Client: The target is a MarR family transcriptional regulator from Pseudomonadota.

Target sequence: MQTTLPPAAPDPRQVRTRFGPLLGGVFRQWRRQVDLSFKDQGLSDATRMPLLVLYVQGEPLRQKDLANALFLDTSSLVRVLNYLRKARLVDWSSDPDDRRTKRIGLTPAGRQVAAAILAKSQEIERTILADLTPHEREVTLIALEKISRRFHELNAPA

Starting minibinder: SPTPEEIKAQVREILKIIKDLLDQLEAGLNDPETTLETLIFLIVRISGQKIQAFIKLDKVDDPDLEDRLIKLWERLDVLIKRFKKRKAEEKARQ

Structure prediction before any mutation:
């Protein structure tokens, strides 16, 4: 039977493994690395992400579906899409089933830019995860997916 | 925060950068030794600078600067078609 003595002071390594602070720090550093890779190219997270989502999830997407995928409110998305359209990276048309709905697509230049964003993002991911074994990557991904599903349950309407 | 005149000066600088990058892209397309990676990098950089120019132009009303940006679209459209052709030709040789 173990004694009831107070535990020793936490190992600094154990303090670093607390999920909340560690996850936040990892995400902020990851985003910083991506932003640094595009800093001289005029591409912010706000302008890169719509291009990437359209490329990866398939185009065209309804504007509301794109907003949902990006976790953006409608006005923020509309403003970014206007800049992207003026730069000829995206374009849109009315939805044939609902003329108030925009269907957002990539232009040929937009597709090239999105493909380059994806390729660079994959390069950065390989660099960041370089010290992980394939098993560690897989287990970590599975664990993050379980946590994500937990948030879906916590955020679901009663 | 910058004055309208300072914003316009920033846009004029971006236009110079875009024109220089378009010149580099065209020169790269004319040189068979230029890699697709280099050409893609130039296309991405031009596209990002165009977005920044329109973000700044949203803060001022300057139709002359906007027209100059629109003319650069036409040049980029032509160069993108050449890039796509070159990319397709290199894929076919592989």

Consultant: None of these binders has been made or tested, so every structure and binding effect is a prediction.

Client: The first design combines Phe41→Asn, Val44→His and Phe83→His. In binder helix 2, Phe41 grazes the target's Gln41 and Val44 rests on its Val113, while Phe83 in helix 3 lies against target Gln112. Before I order it, does it hurt binding?

Consultant: Yes, predicted binding suffers, and no reliable bound arrangement emerges. Histidine may be too large and polar beside target Val113, but the three changes share the blame. The starting design remains the parent, the one we build on.

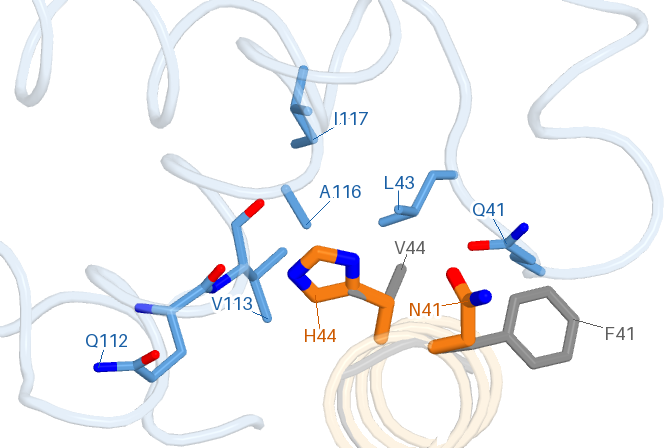
Val44→His and Phe41→Asn, laid onto the parent's pose near target Gln41 and Val113, with old side chains gray, new ones orange and target residues blue. Throughout, dashed lines are the polar contacts of just the one model drawn; only those that persist from model to model count as bonds in the text.

Client: Asp77, in binder helix 3, forms a salt bridge with target Arg88. Does Asp77→Gln raise, lower or preserve binding?

Consultant: It lowers predicted binding, and the binder's placement becomes uncertain. Glutamine can hydrogen-bond but has no charge, so it probably holds the arginine less well. Asp77 stays.

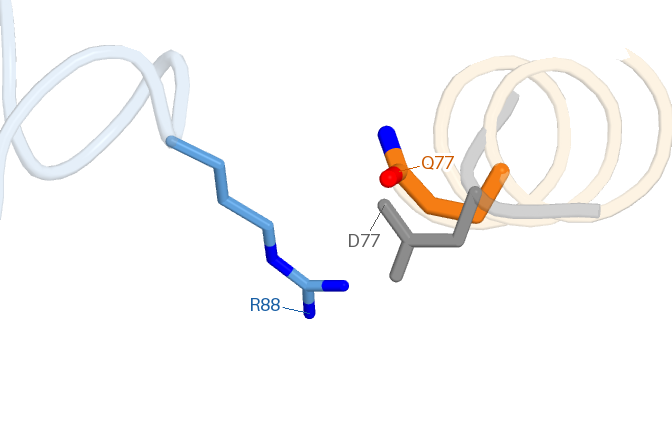
Asp77→Gln beside target Arg88.

Client: Asp58, in binder helix 2, touches target Tyr83 and hydrogen-bonds to it. How does Asp58→Val affect recognition?

Consultant: Recognition is predicted to suffer, with no dependable complex to inspect. Valine's side chain cannot accept a hydrogen bond from the tyrosine hydroxyl, which is the likely cost. We keep the parent.

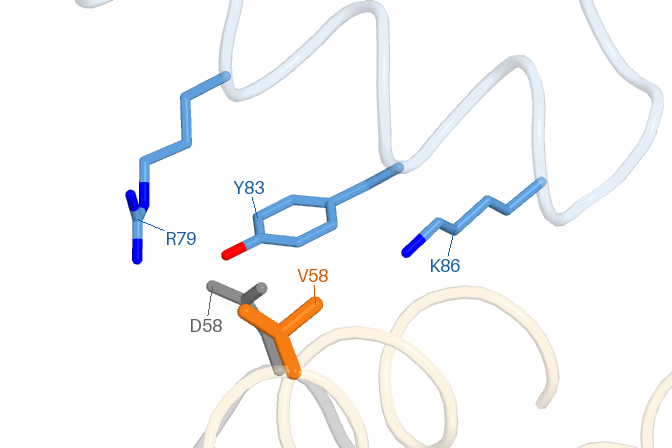
Asp58→Val, laid onto the parent's pose near target Arg79, Tyr83 and Lys86.

Client: Arg45, in binder helix 2, only brushes target Asp40 and Gln41. Would ordering Arg45→Glu cost me binding?

Consultant: Yes, the modelled binding is weaker, so Arg45 stays. The new contacts are uncertain, but putting a negative charge near target Asp40 plausibly turns attraction into repulsion. Charges can matter even where side chains hardly meet.

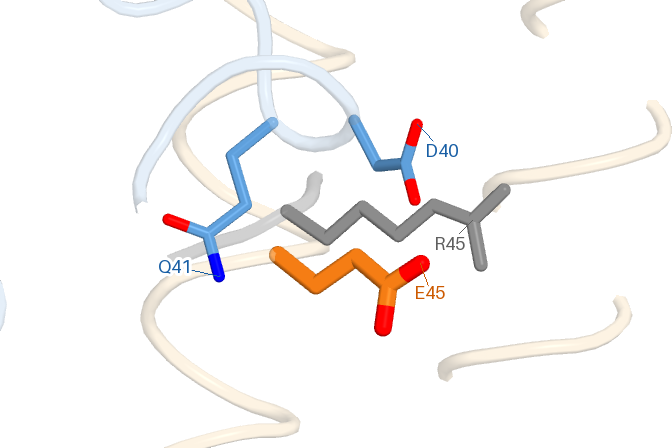
Arg45→Glu near target Asp40 and Gln41.

Client: Back to binder Asp58 and its hydrogen bond with target Tyr83. Tell me whether Asp58→Ile raises, lowers or preserves binding.

Consultant: It lowers it in the predictions, again without a convincing placement. Isoleucine offers more hydrophobic surface than valine, yet that apparently cannot replace the polar interaction. The parent stands.

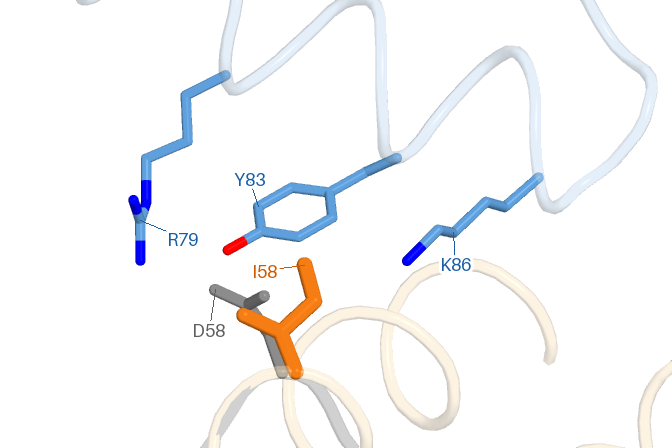
Asp58→Ile, laid onto the parent's pose beside target Arg79, Tyr83 and Lys86.

Client: Help me understand recognition with Phe41→Asp, Ile55→Met and Trp73→Lys together. Binder Phe41 skims target Gln41, Ile55 in helix 2 leans on target Tyr83, and Trp73 in helix 3 covers target Ala87 and Arg88.

Consultant: Predicted recognition looks essentially the same. Binder Asp41 hydrogen-bonds to target Gln41, and Met55 still meets target Tyr83. Lys73 keeps contact with target Ala87 but brings a positive charge close to target Arg88. A gain and a penalty may cancel, though this design cannot separate them. None of these changes is carried forward.

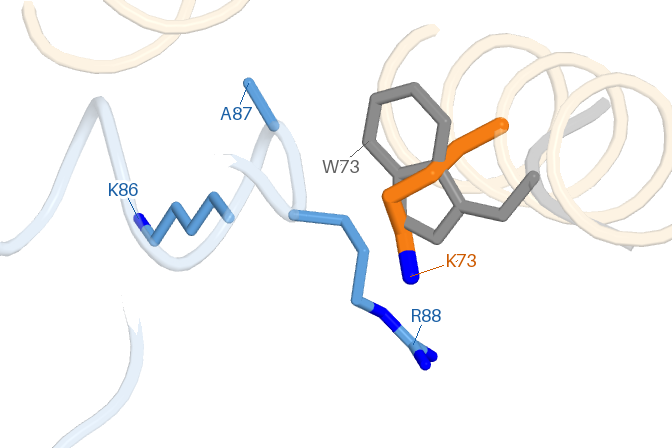
Trp73→Lys with target Lys86, Ala87 and Arg88.

Client: Next are Ile43→Val, Val44→Ser and Ile51→Leu, all in binder helix 2. Ile43 just reaches target Val113, Val44 sits against it, and Ile51 nestles among target Thr47, Leu84 and Leu89. Before these go on the order sheet, do they hurt?

Consultant: Yes, binding is expected to suffer, and the binder has no clear docking position. Serine gives up hydrophobic contact, and leucine's different branching may fit the Ile51 site poorly. I can't single out a culprit, and the parent is unchanged.

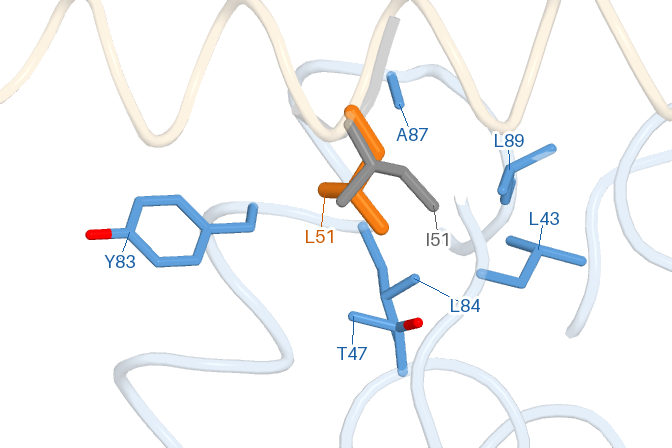
Ile51→Leu among target Thr47, Leu84 and Leu89.

Client: Gln52, in binder helix 2, lies against target Gly42 and hydrogen-bonds to its backbone. Which way does Gln52→Phe move binding, if at all?

Consultant: Down, by prediction, with no trustworthy bound structure. A loop glycine mostly offers backbone, which suits an amide partner. A phenyl ring cannot supply that hydrogen bond and may also crowd the loop, so Gln52 stays.

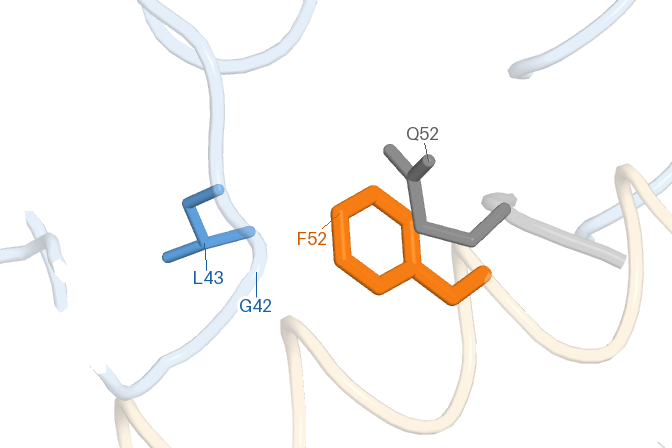
Gln52→Phe beside target Gly42 and Leu43.

Client: Glu74, in binder helix 3, has no lasting contact with the target. What does Glu74→Asp do to recognition?

Consultant: Predicted recognition improves. Asp74 forms a salt bridge with target Arg88. The charge is unchanged, so the likely explanation is geometry: the shorter, less flexible side chain holds its carboxylate where the arginine can use it. This design becomes the parent.

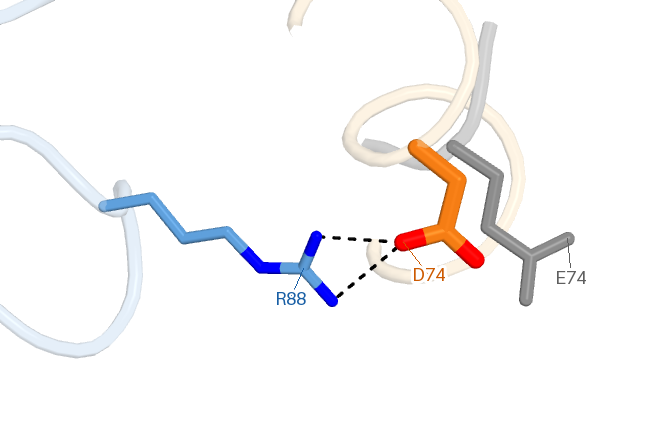
Glu74→Asp with target Arg88.

Client: Binder Trp73 rests against target Ala87 and Arg88. If I order Trp73→Met, does binding suffer?

Consultant: No, it actually helps predicted binding a great deal. Met73 touches the same target residues, and binder Ile80 even loses a contact with target Pro108, so the contacts don't explain the gain. Perhaps a slim, flexible side chain fits beside the arginine better than a rigid indole. This is the new parent.

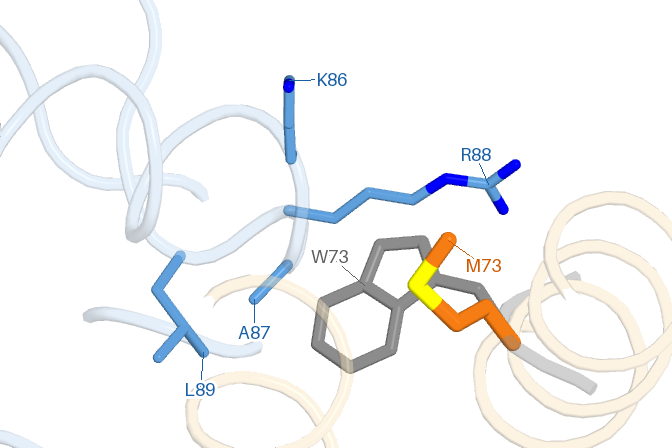
Trp73→Met near target Ala87, Arg88 and Leu89.

Client: Phe54, in binder helix 2, contacts target Lys86 and Ala87 in this parent. Does Phe54→Ile raise, lower or preserve binding?

Consultant: It preserves computed binding. Ile54 keeps those neighbours and also reaches target Tyr83, without a clear benefit. The aromatic ring seems dispensable, but the parent stays as it is.

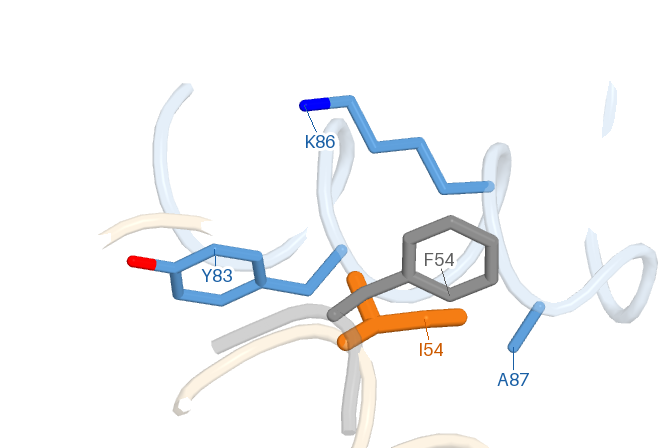
Phe54→Ile with target Tyr83, Lys86 and Ala87.

Client: Binder Asp58 still touches target Tyr83 and hydrogen-bonds to it. I wonder how recognition fares with Asp58→Gln.

Consultant: It suffers badly in the predictions. Gln58 still lies against the tyrosine, but the hydrogen bond is gone. Together with valine and isoleucine, this suggests that the site needs aspartate's short reach and charged acceptor, and that polarity alone is insufficient. We keep Asp58.

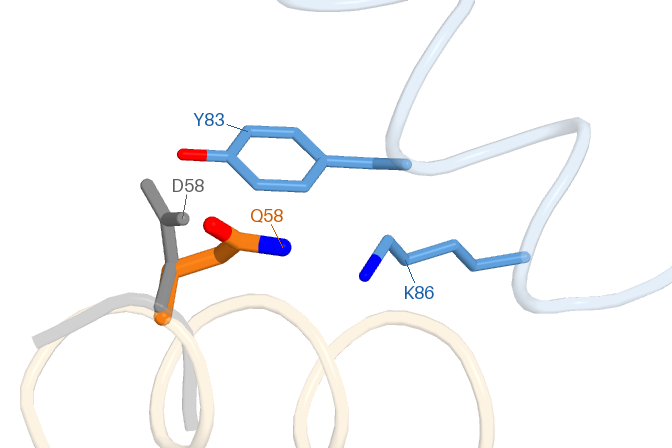
Asp58→Gln beside target Tyr83 and Lys86.

Client: Consider Phe54→Ile, Ile70→Glu and Ile80→Phe together. Binder Phe54 meets target Lys86 and Ala87. In helix 3, Ile70 grazes target Arg88 and Ile80 sits on target Ala109. Before I add this design to the order, does it hurt binding?

Consultant: No, it is predicted to help. Ile54 again adds target Tyr83, Glu70 forms a salt bridge with target Arg88, and Phe80 spreads across target Pro108, Ala109 and Gln112. Elsewhere, binder Ile40 picks up target Gln112, while Met73 loses target Ala87.

Since Phe54→Ile is neutral alone, the gain probably comes from the added charge, the broader ring or both, though neither is isolated. All three changes pass into the new parent.

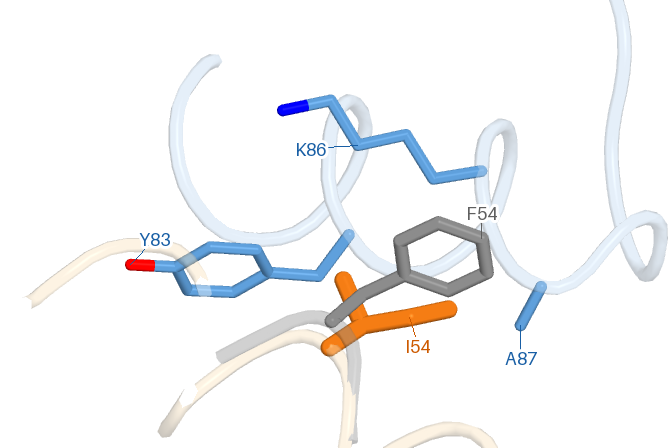
Phe54→Ile in the combined design, with target Tyr83, Lys86 and Ala87.

Client: Lys84, in binder helix 3, makes only glancing contact with target Pro108. Is binding raised, lowered or preserved by Lys84→Gln?

Consultant: Preserved, as modelled. Gln84 is just as marginal against the proline, which suggests that this edge position has little need for its charge. The parent keeps Lys84.

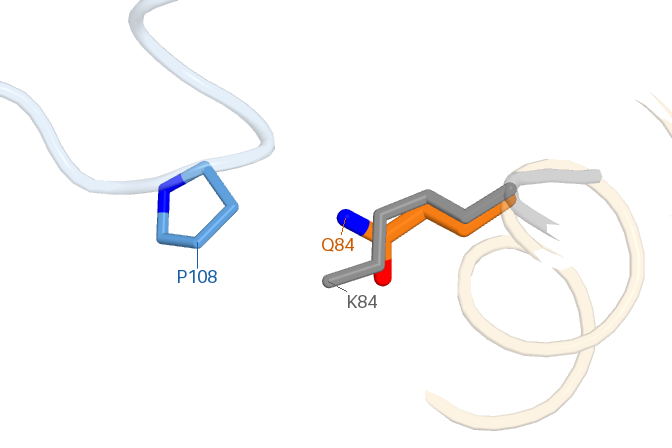
Lys84→Gln near target Pro108.

Client: Binder Met73 now rests on target Arg88. How does going back with Met73→Trp affect recognition?

Consultant: Predicted recognition suffers. Trp73 touches the same arginine, so again the contacts offer no explanation. Methionine beats tryptophan in both backgrounds, consistent with the bulky ring fitting less comfortably there. Met73 stays.

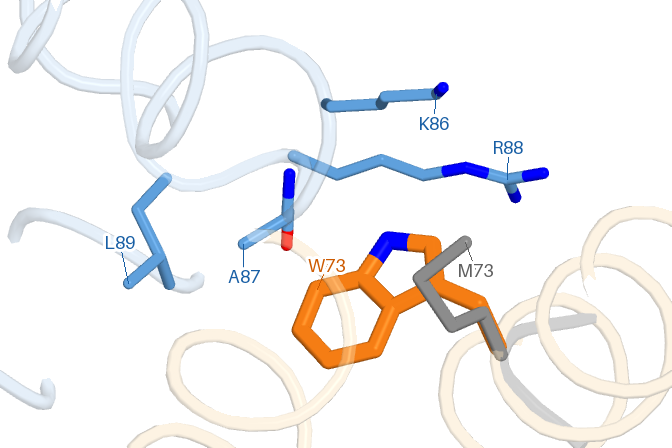
Met73→Trp near target Ala87, Arg88 and Leu89.

Client: Which design comes out best overall?

Consultant: The current parent, which carries Phe54→Ile, Ile70→Glu, Trp73→Met, Glu74→Asp and Ile80→Phe. It is predicted to bind far better than the starting design, and its interface is modelled with confidence.

Its sequence: SPTPEEIKAQVREILKIIKDLLDQLEAGLNDPETTLETLIFLIVRISGQKIQAIIKLDKVDDPDLEDRLEKLMDRLDVLFKRFKKRKAEEKARQ

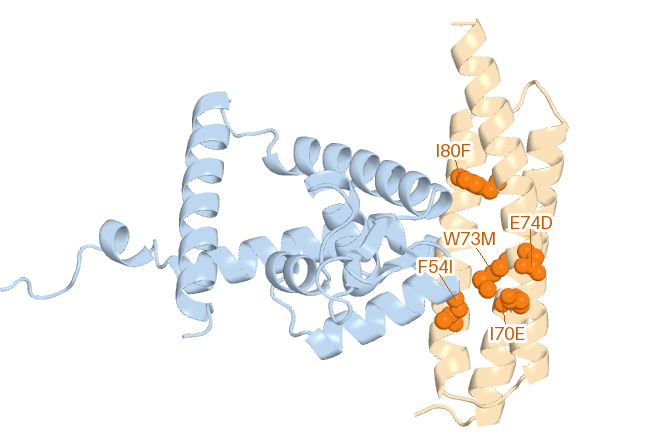
The whole final complex, with the target pale blue, the binder pale orange and side chains that differ from the start as orange spheres.

Client: So what does this target want from a binder?

Consultant: On binder helix 2, the predictions favor a hydrophobic centre with specific polar partners around it. Ile51 fits among target Thr47, Leu84 and Leu89, Ile55 meets target Tyr83, and position 54 accepts isoleucine or phenylalanine. Keep Gln52 for the backbone of target Gly42, Arg45 near target Asp40 and Gln41, and especially Asp58 for target Tyr83.

On helix 3, they favor acidic side chains around target Arg88: Asp74 and Asp77, each supported by a single change, and Glu70, supported only in combination. Flexible Met73 suits the space beside them. Phe80, also judged only in combination, covers target Pro108, Ala109 and Gln112.

They argue against tryptophan at binder position 73, an acid at 45, removing the charge at 77, and giving up the hydrogen bonds at 52 or 58. Be wary too of polar replacements for Val44 against target Val113, although that evidence comes only from combined changes.